Side-chain swaps in a minibinder against a Mut7-C RNase domain protein

A tryptophan on a β-strand, with several acidic side chains around it, marks the binding site on the target, a Mut7-C RNase domain-containing protein from Uliginosibacterium sp. All structures and outcomes here are model predictions, and none is an experimental result.

Target sequence: MTLLAKLLSTDLARISSACHGVRGLHDMRQLRTLAEHLDEIRQHAHAVAALTAEHERLPALDFVLHKLEHVRKSSQCLCALYLVDDLFSPVDEARQGNIRILDTVRTGEVLDHYACQCTHCGARYEVEENEYYRTWWAWRVAPTRPLARPAPRQAIAVHA

Starting binder, 64 residues: MTERQQELLALIHQIQDEHGGRISNTDLAKKLRANGFTYEDAASLAEEVPTKMVKSVAVKFEKL

Folding the sequences together gives this model.
Amino acid sequence: MTLLAKLLSTDLARISSACHGVRGLHDMRQLRTLAEHLDEIRQHAHAVAALTAEHERLPALDFVLHKLEHVRKSSQCLCALYLVDDLFSPVDEARQGNIRILDTVRTGEVLDHYACQCTHCGARYEVEENEYYRTWWAWRVAPTRPLARPAPRQAIAVHA
Amino acid sequence: MTERQQELLALIHQIQDEHGGRISNTDLAKKLRANGFTYEDAASLAEEVPTKMVKSVAVKFEKL
């Protein structure tokens, strides 16, 4: 059963399984093929939410919609998606070859953040490891060194 | 714990619950500062309640 067929099913477990598959997917050909169906997937997500007791979409499906929209509408690297999710561990991403951990920064014994670089586009991130009920990760664009001329206006806004 | 420490810890849990436990320690520290708490308050709490979360909040306060 294809990822698309699972995403368009009425079985919540099957949909959830497909969402995890899409989260880890880096093959741009497959992602672009899925993104061609984005409007259908979005419509189906609304219909499935109406079937739940709380009329809520699954958070994993919301991420899939965001990832496919990113693939369809943006030329930015997939790593920009780290900024909008809390399940991307820098250690796991490094193990998969997507990220290089440049430094593990500590204040005393307390982990402050990981300094990371995307292996695909070179973008740099600072990643906080947070703990509340479970471990989760907050990714932020790392400060870049200013050029001799003024830096781009938007770089400061992405840090907050 | 002192009254000040109790107030800080309660506010931390309130903010965490309002965000479903998905607020970074940096953003949490910013909100605590906006509510009038200081690095000294956070460091004092970390000595009394030395959980990973509270110690991390104190570190982020220091860097604000």
């Amino acid at each position: 059963m294809t990822l698309l067929a699972k995403l368009l099913s009425t079985d919540l477990a099957r949909i959830s399984s497909a969402c995890h598959g899409v989260r880890g997917l880096h093959d741009m050909r497959q992602l672009r093929t899925l993104a061609e169906h984005l409007d259908e997937i979005r419509q189906h997500a609304h219909a499935v939410a109406a079937l739940t007791a709380e009329h809520e979409r699954l958070p994993a499906l919301d991420f899939v919609l965001h990832k496919l929209e990113h693939v369809r509408k943006s030329s930015q690297c997939l790593c920009a998606l780290y900024l909008v999710d809390d399940l991307f561990s820098p250690v796991d991403e490094a193990r998969q070859g997507n990220i290089r951990i440049l430094d593990t920064v500590r204040t005393g014994e307390v982990l402050d953040h990981y300094a990371c670089q995307c292996t695909h586009c070179g973008a740099r991130y600072e990643v906080e490891e947070n703990e509340y009920y479970r471990t989760w990760w907050a990714w932020r664009v790392a400060p870049t060194r200013p050029l001799a001329r003024p830096a781009p206006r938007q770089a400061i806004a992405v840090h907050a | 714990m002192t009254e000040r420490q109790q107030e800080l810890l309660a506010l931390i849990h309130q903010i965490q619950d309002e965000h479903g436990g998905r607020i970074s320690n940096t953003d949490l520290a910013k909100k605590l500062r906006a509510n009038g708490f200081t690095y000294e308050d956070a460091a004092s709490l970390a000595e009394e309640v030395p959980t990973k979360m509270v110690k991390s909040v104190a570190v982020k306060f220091e860097k604000l």

Each mutant is built on, and compared with, the parent sequence, meaning the best design up to that point.

Mutant 1. Following the swap of binder lysine 60 to serine, the binder is predicted to bind more weakly. In the parent, this helix 4 lysine forms salt bridges with target Asp112 and Glu128, rests against Glu128 and hydrogen-bonds to the Asp112 backbone. The mutant cannot be placed reliably on the target. Serine probably lacks both the reach and the charge to serve these acidic strand residues.

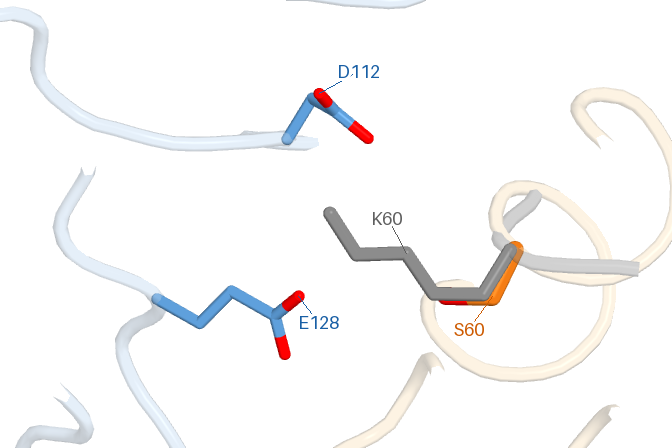
Lysine 60 to serine near target Asp112 and Glu128, with the old side chain gray, the new one orange and target residues blue. Dashes in these pictures mark polar contacts in a single prediction; the discussion ignores those that don't recur across predictions.

Mutant 2. Swapping binder arginine 22 to glutamate and serine 56 to threonine probably gives a worse binder. Arg22, in the loop after helix 1, lies against target Trp136 and Asp86 and forms a salt bridge with the latter, despite the like charge of nearby target Arg134. Ser56, on helix 4, only grazes target Val110 and Leu111. No dependable binding mode emerges. Glutamate could repel Asp86, although the swaps are not separated.

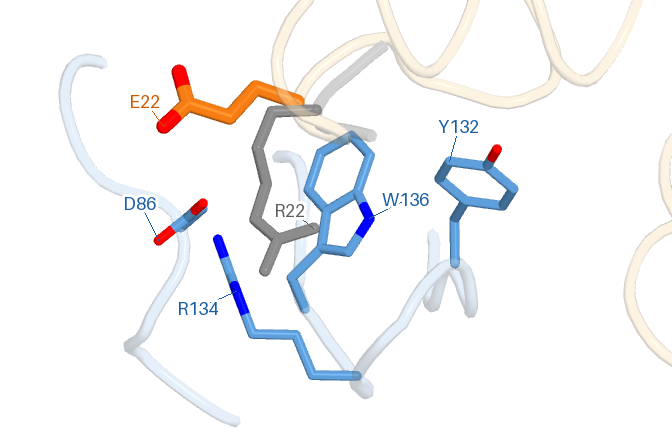
Arginine 22 to glutamate, with target Asp86, Tyr132, Arg134 and Trp136.

Mutant 3. Against the parent, the mutant with binder lysine 60 to serine and lysine 63 to tyrosine loses on predicted affinity. Lys63, a helical turn beyond Lys60, normally leans on target Asp112 and pairs with its charge. The mutant, whose placement is uncertain, offers that aspartate neither lysine. Ser60 is already unfavorable alone, so the effect of Tyr63 is unresolved.

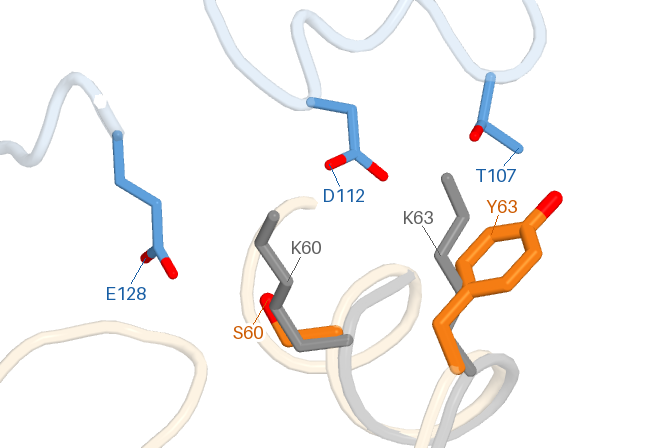
Lysine 60 to serine and lysine 63 to tyrosine, overlaid on the parent's pose, with target Thr107, Asp112 and Glu128.

Mutant 4. Binder lysine 31 to glutamate likely makes binding neither tighter nor looser. Neither side chain at this helix 2 position keeps contact with the target, which presumably explains why a full charge reversal is tolerated. Lys31 stays in the parent.

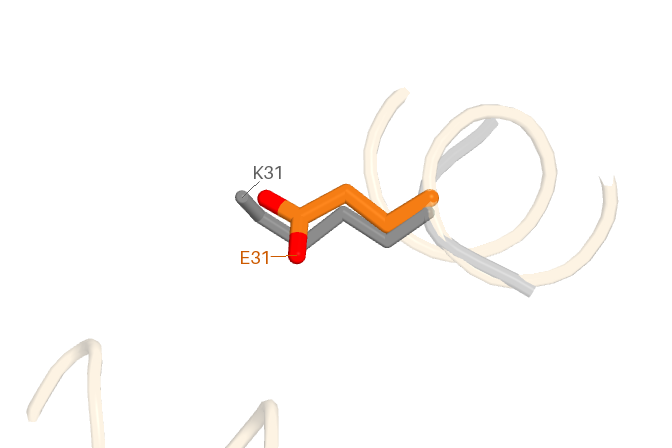
Lysine 31 to glutamate, with no target residue close enough to draw.

Mutant 5. With binder serine 24 to aspartate, the predicted advantage goes to the parent. This loop serine sits at the edge of contact with target Glu128, Asn130, Trp136, Ala138 and Arg140. The mutant has no well-defined position on the target. A carboxylate may be costly this close to Glu128, even with Arg140 nearby.

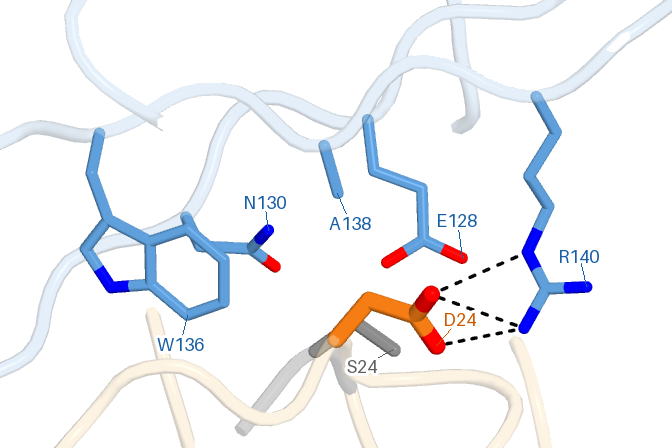
Serine 24 to aspartate, with target Glu128, Asn130, Trp136, Ala138 and Arg140.

Mutant 6. After binder serine 24 to valine and threonine 26 to lysine, modelled binding is about as strong as before. Val24 brushes target Glu128, Trp136 and Ala138. Thr26, on helix 2, hydrogen-bonds to target Glu128 through backbone and side chain, whereas Lys26 makes no lasting contact. Binder Asn25 also loses its backbone hydrogen bond to target Asn130, and binder Lys60 loses its packing against Glu128 and its bond to the Asp112 backbone. The contacts do not explain the tie, and the parent is retained.

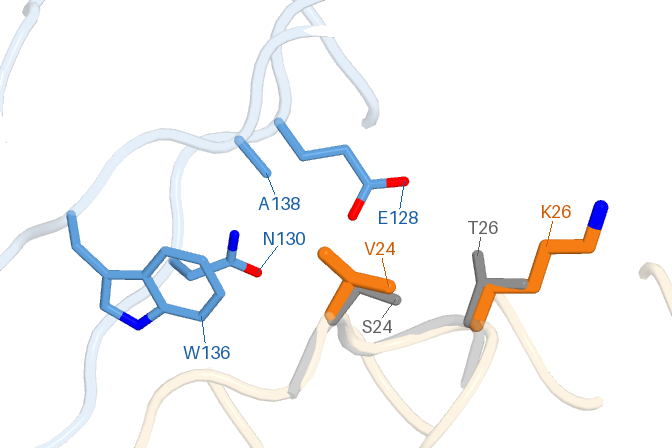
Serine 24 to valine and threonine 26 to lysine, with the old binder overlaid on the new pose beside target Glu128, Asn130, Trp136 and Ala138.

Mutant 7. Binder arginine 22 to valine is probably a change for the worse. The model no longer settles on a bound arrangement. Short, uncharged valine cannot pair with target Asp86 and presumably covers less of Trp136. This single swap shows that Arg22 matters to the prediction in its own right.

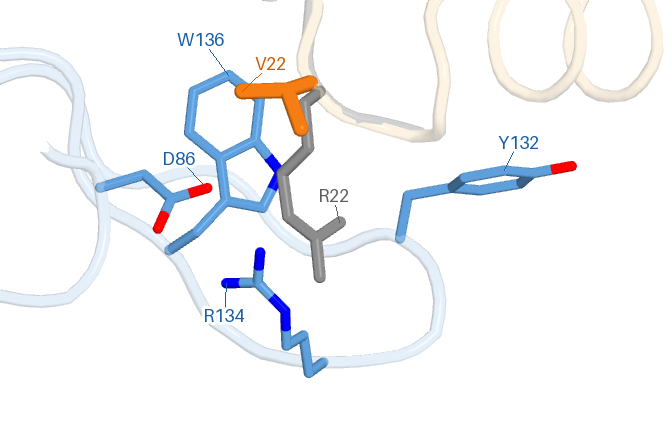
Arginine 22 to valine, with target Asp86, Tyr132, Arg134 and Trp136.

Mutant 8. Combining binder arginine 22 to histidine with serine 56 to methionine lowers predicted affinity relative to the parent. The complex is too uncertain to assign contacts. Histidine is shorter than arginine and mostly neutral, so it is probably a poor partner for target Asp86. The added bulk of Met56 near target Val110 and Leu111 may also contribute.

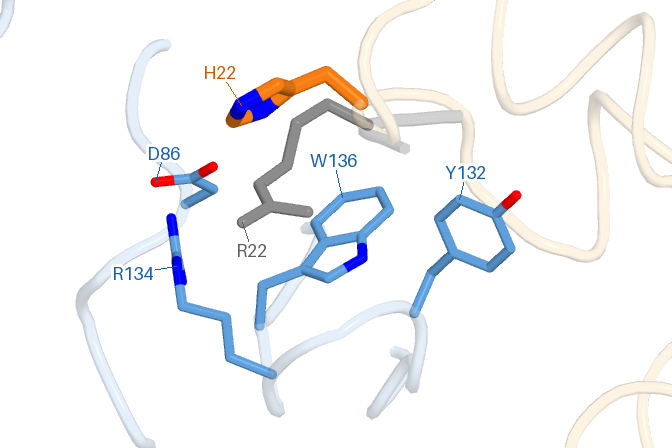
Arginine 22 to histidine, overlaid on the parent's pose, with target Asp86, Tyr132, Arg134 and Trp136.

Mutant 9. Binder glycine 21 to tryptophan with lysine 52 to tyrosine likely makes a looser binder. In the parent, the Gly21 backbone hydrogen-bonds to target Trp136, and Lys52 on helix 4 forms a salt bridge with target Glu129. The mutant yields no trustworthy pose. Tryptophan may distort a loop that relies on glycine's flexibility, and tyrosine removes a positive charge, so either could be responsible.

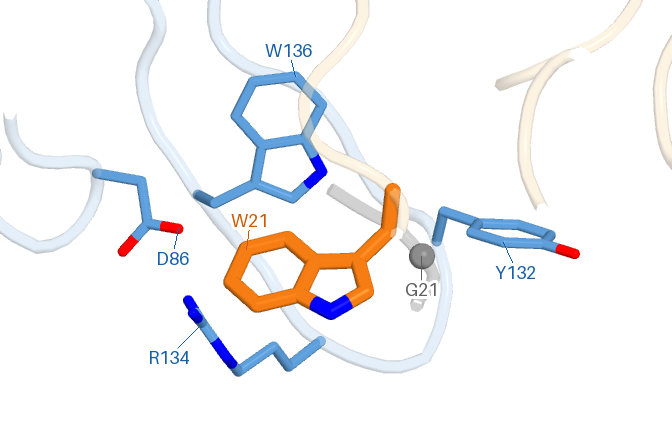
Glycine 21 to tryptophan, with target Asp86, Tyr132, Arg134 and Trp136.

Mutant 10. When binder lysines 52 and 60 both change to glutamate, the parent holds a large predicted advantage. The parent's lysines pair with target Glu129, Asp112 and Glu128, while the mutant finds no convincing placement. Turning an acidic face of helix 4 toward acidic strands probably replaces attraction with repulsion.

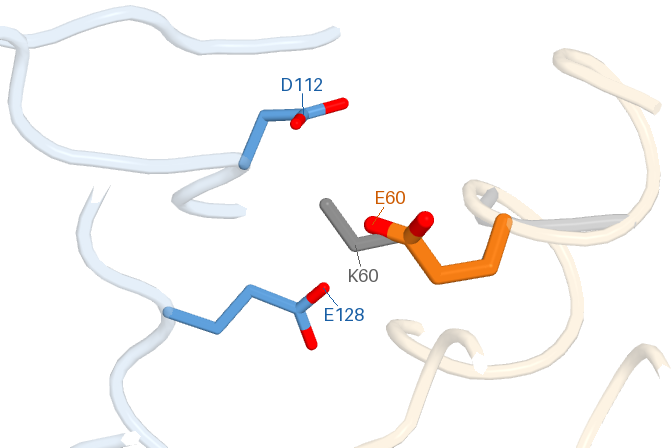
Lysine 60 to glutamate, overlaid on the parent's pose, with target Asp112 and Glu128.

Mutant 11. Following binder glutamine 16 to phenylalanine and lysine 52 to tyrosine, weaker binding is expected. Gln16, on helix 1, normally rests against target Tyr132. Phenylalanine could in principle stack there, but no reliable complex supports this. Loss of the Lys52 charge is shared with mutant 9 and is a plausible cause, though it is not isolated.

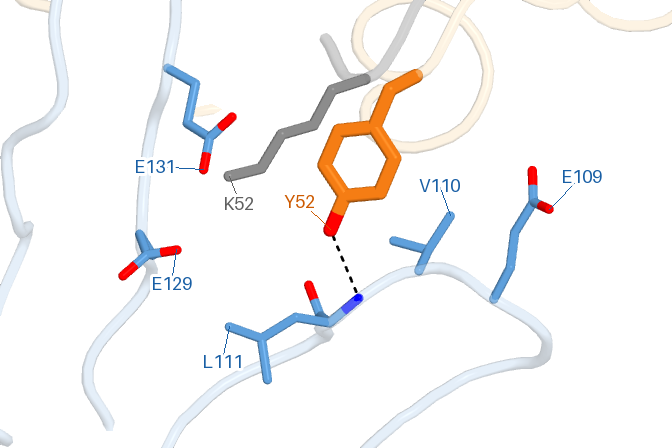
Lysine 52 to tyrosine, with target Glu109, Val110, Leu111, Glu129 and Glu131.

Mutant 12. Swapping binder valine 59 to alanine and glutamate 62 to leucine probably gives a far better binder. On helix 4, Ala59 fits against target Thr107 and Val110 as valine did, and Leu62, like the glutamate, only skims Thr107. Binder Asn25 loses its backbone hydrogen bond to target Glu128. These contacts do not account for the gain. Alanine and leucine both favor helices, and removing an acid may suit this acidic surface, but neither swap can be credited alone. Both pass into the parent sequence.

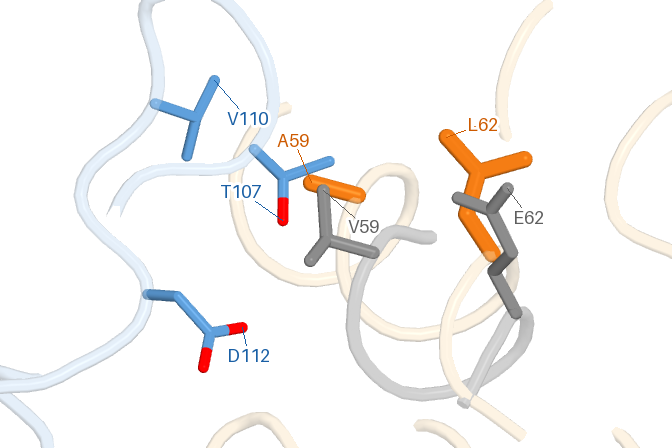
Valine 59 to alanine and glutamate 62 to leucine, with target Thr107, Val110 and Asp112.

Mutant 13. Against the new parent, binder arginine 22 to lysine loses on computed affinity. Lysine keeps the salt bridge with target Asp86 and avoids the close approach to Arg134, but no longer packs against Asp86 or Trp136. Charge alone thus appears insufficient, and arginine's broad, flat guanidinium group probably supplies useful surface contact.

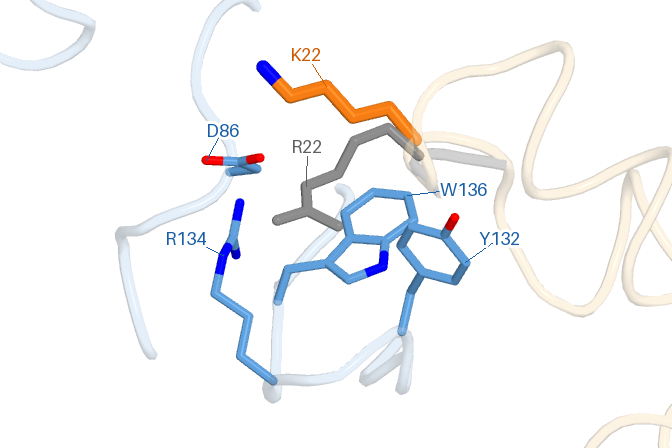
Arginine 22 to lysine, with target Asp86, Tyr132, Arg134 and Trp136.

Mutant 14. Binder valine 49 to tyrosine with methionine 53 to threonine likely makes a tighter binder. Met53, on helix 4, has only marginal contact with target Glu131, whereas Thr53 hydrogen-bonds to its backbone. Loop position 49 has no persistent target contact with either side chain. The new bond is a plausible source of the gain, but an indirect effect of Tyr49 is not excluded. Both swaps are carried forward.

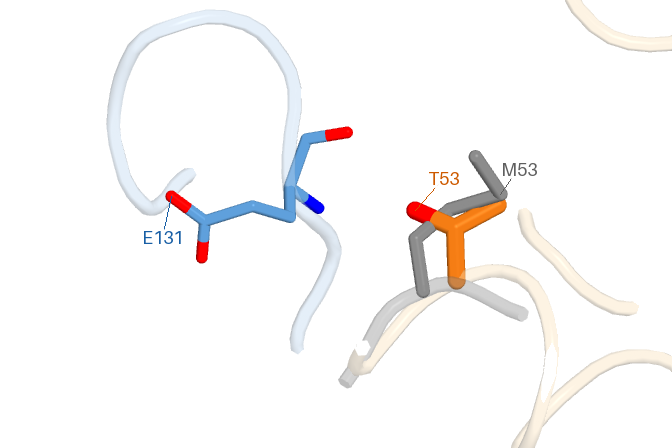
Methionine 53 to threonine, with the old binder overlaid on the new pose beside target Glu131.

Mutant 15. For binder serine 24 to threonine, the predicted advantage goes to the mutant. Threonine makes the same light contact as serine with target Glu128, Asn130, Trp136 and Ala138, and binder Asn25 loses a hydrogen bond to Asn130, so the contacts leave the gain unexplained. The added methyl group may fill space or steady the loop without introducing aspartate's charge. Thr24 joins the parent sequence.

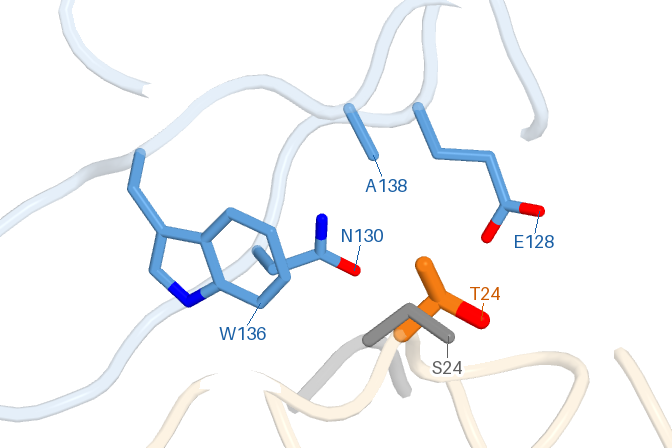
Serine 24 to threonine, with target Glu128, Asn130, Trp136 and Ala138.

Mutant 16. After binder alanine 43 to glutamate and lysine 60 to glutamate, the binder is predicted to bind far more weakly. Position 43, on helix 3, stays out of steady contact. Glu60 gives up the lysine's salt bridges and hydrogen bond and puts negative charge beside target Asp112 and Glu128. Binder Lys63 also stops packing against Asp112, although binder Asn25 regains its bond to target Asn130. Repulsion at position 60 is the likely main cause, consistent with mutant 10.

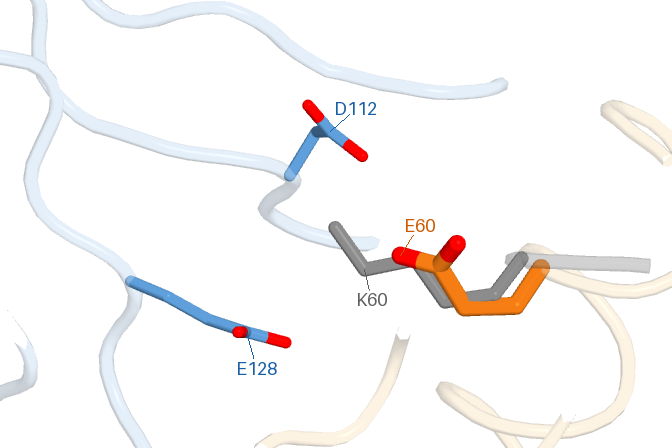
Lysine 60 to glutamate, with target Asp112 and Glu128.

Mutant 17. Binder glycine 20 to isoleucine with isoleucine 23 to leucine probably yields a worse binder. Loop position 20 remains at the fringe of target Tyr132. Ile23 grazes target Asn130 and Trp136, while Leu23 reaches only Trp136. Binder Arg22, though unchanged, loses its packing against Trp136, which suggests that the flanking residues help position it.

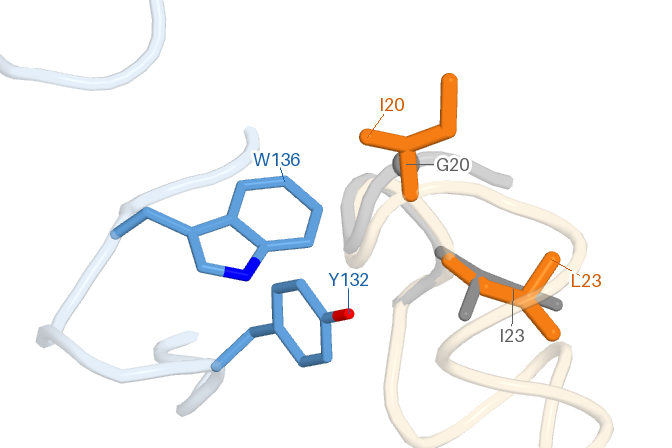
Glycine 20 to isoleucine and isoleucine 23 to leucine, with target Tyr132 and Trp136.

Mutant 18. Against the parent, binder tyrosine 39 to aspartate with leucine 62 to isoleucine roughly ties on predicted affinity. Position 39, on helix 3, has no sustained target contact before or after. Ile62 sits more closely against target Thr107 than leucine does, but the pair brings no net benefit and is not retained.

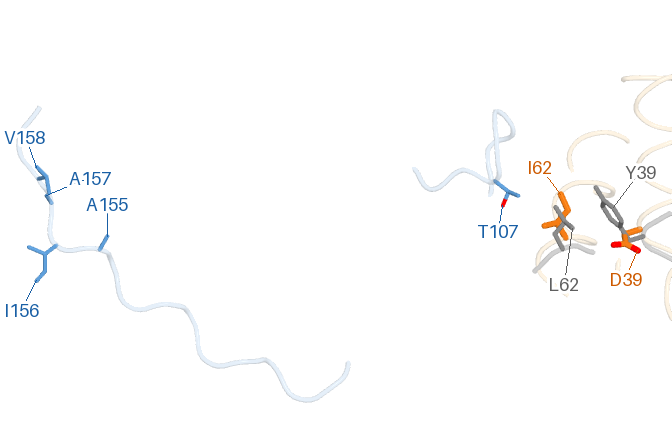
Tyrosine 39 to aspartate and leucine 62 to isoleucine, with target Thr107 and Ala155 through Val158.

The best design overall is mutant 15, which carries Thr24, Tyr49, Thr53, Ala59 and Leu62. It is predicted to bind far better than the starting binder, with a confidently modelled interface.

Final sequence: MTERQQELLALIHQIQDEHGGRITNTDLAKKLRANGFTYEDAASLAEEYPTKTVKSVAAKFLKL

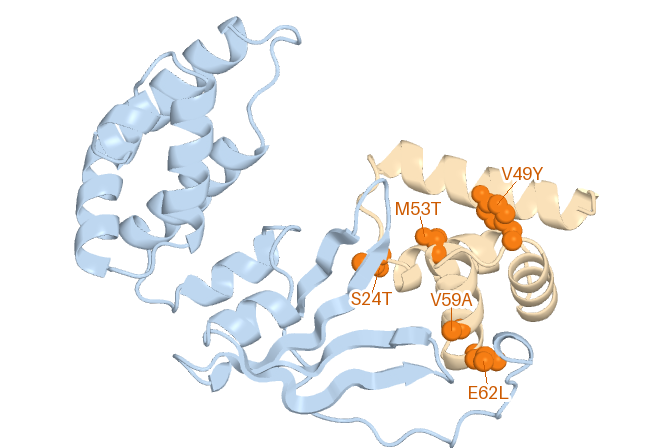
The final complex, with the target pale blue, the binder pale orange and side chains that differ from the start as orange spheres.

The predictions favor a binder that meets this target's acids with long, positive side chains. The clearest needs are arginine at binder position 22, against target Asp86 and Trp136, and lysine at 60, between target Asp112 and Glu128. Binder Lys63 also engages Asp112, and binder Lys52 pairs with target Glu131 in the final model, though neither is tested alone. Binder Gln16 and Asp17 contact target Tyr132, while Gly21, Asn25 and Thr26 hydrogen-bond to target Trp136, Asn130 and Glu128, respectively.

Around these anchors, the models prefer threonine at binder position 24, Thr53 together with Tyr49, and a small Ala59 against target Thr107 and Val110 together with a hydrophobic residue at 62. They disfavor acids at 24 and 60, removal of the helix 4 lysines, and even lysine in place of Arg22. Bulky replacements for the loop glycines at 20 and 21 also appear best avoided, although that evidence comes only from paired swaps.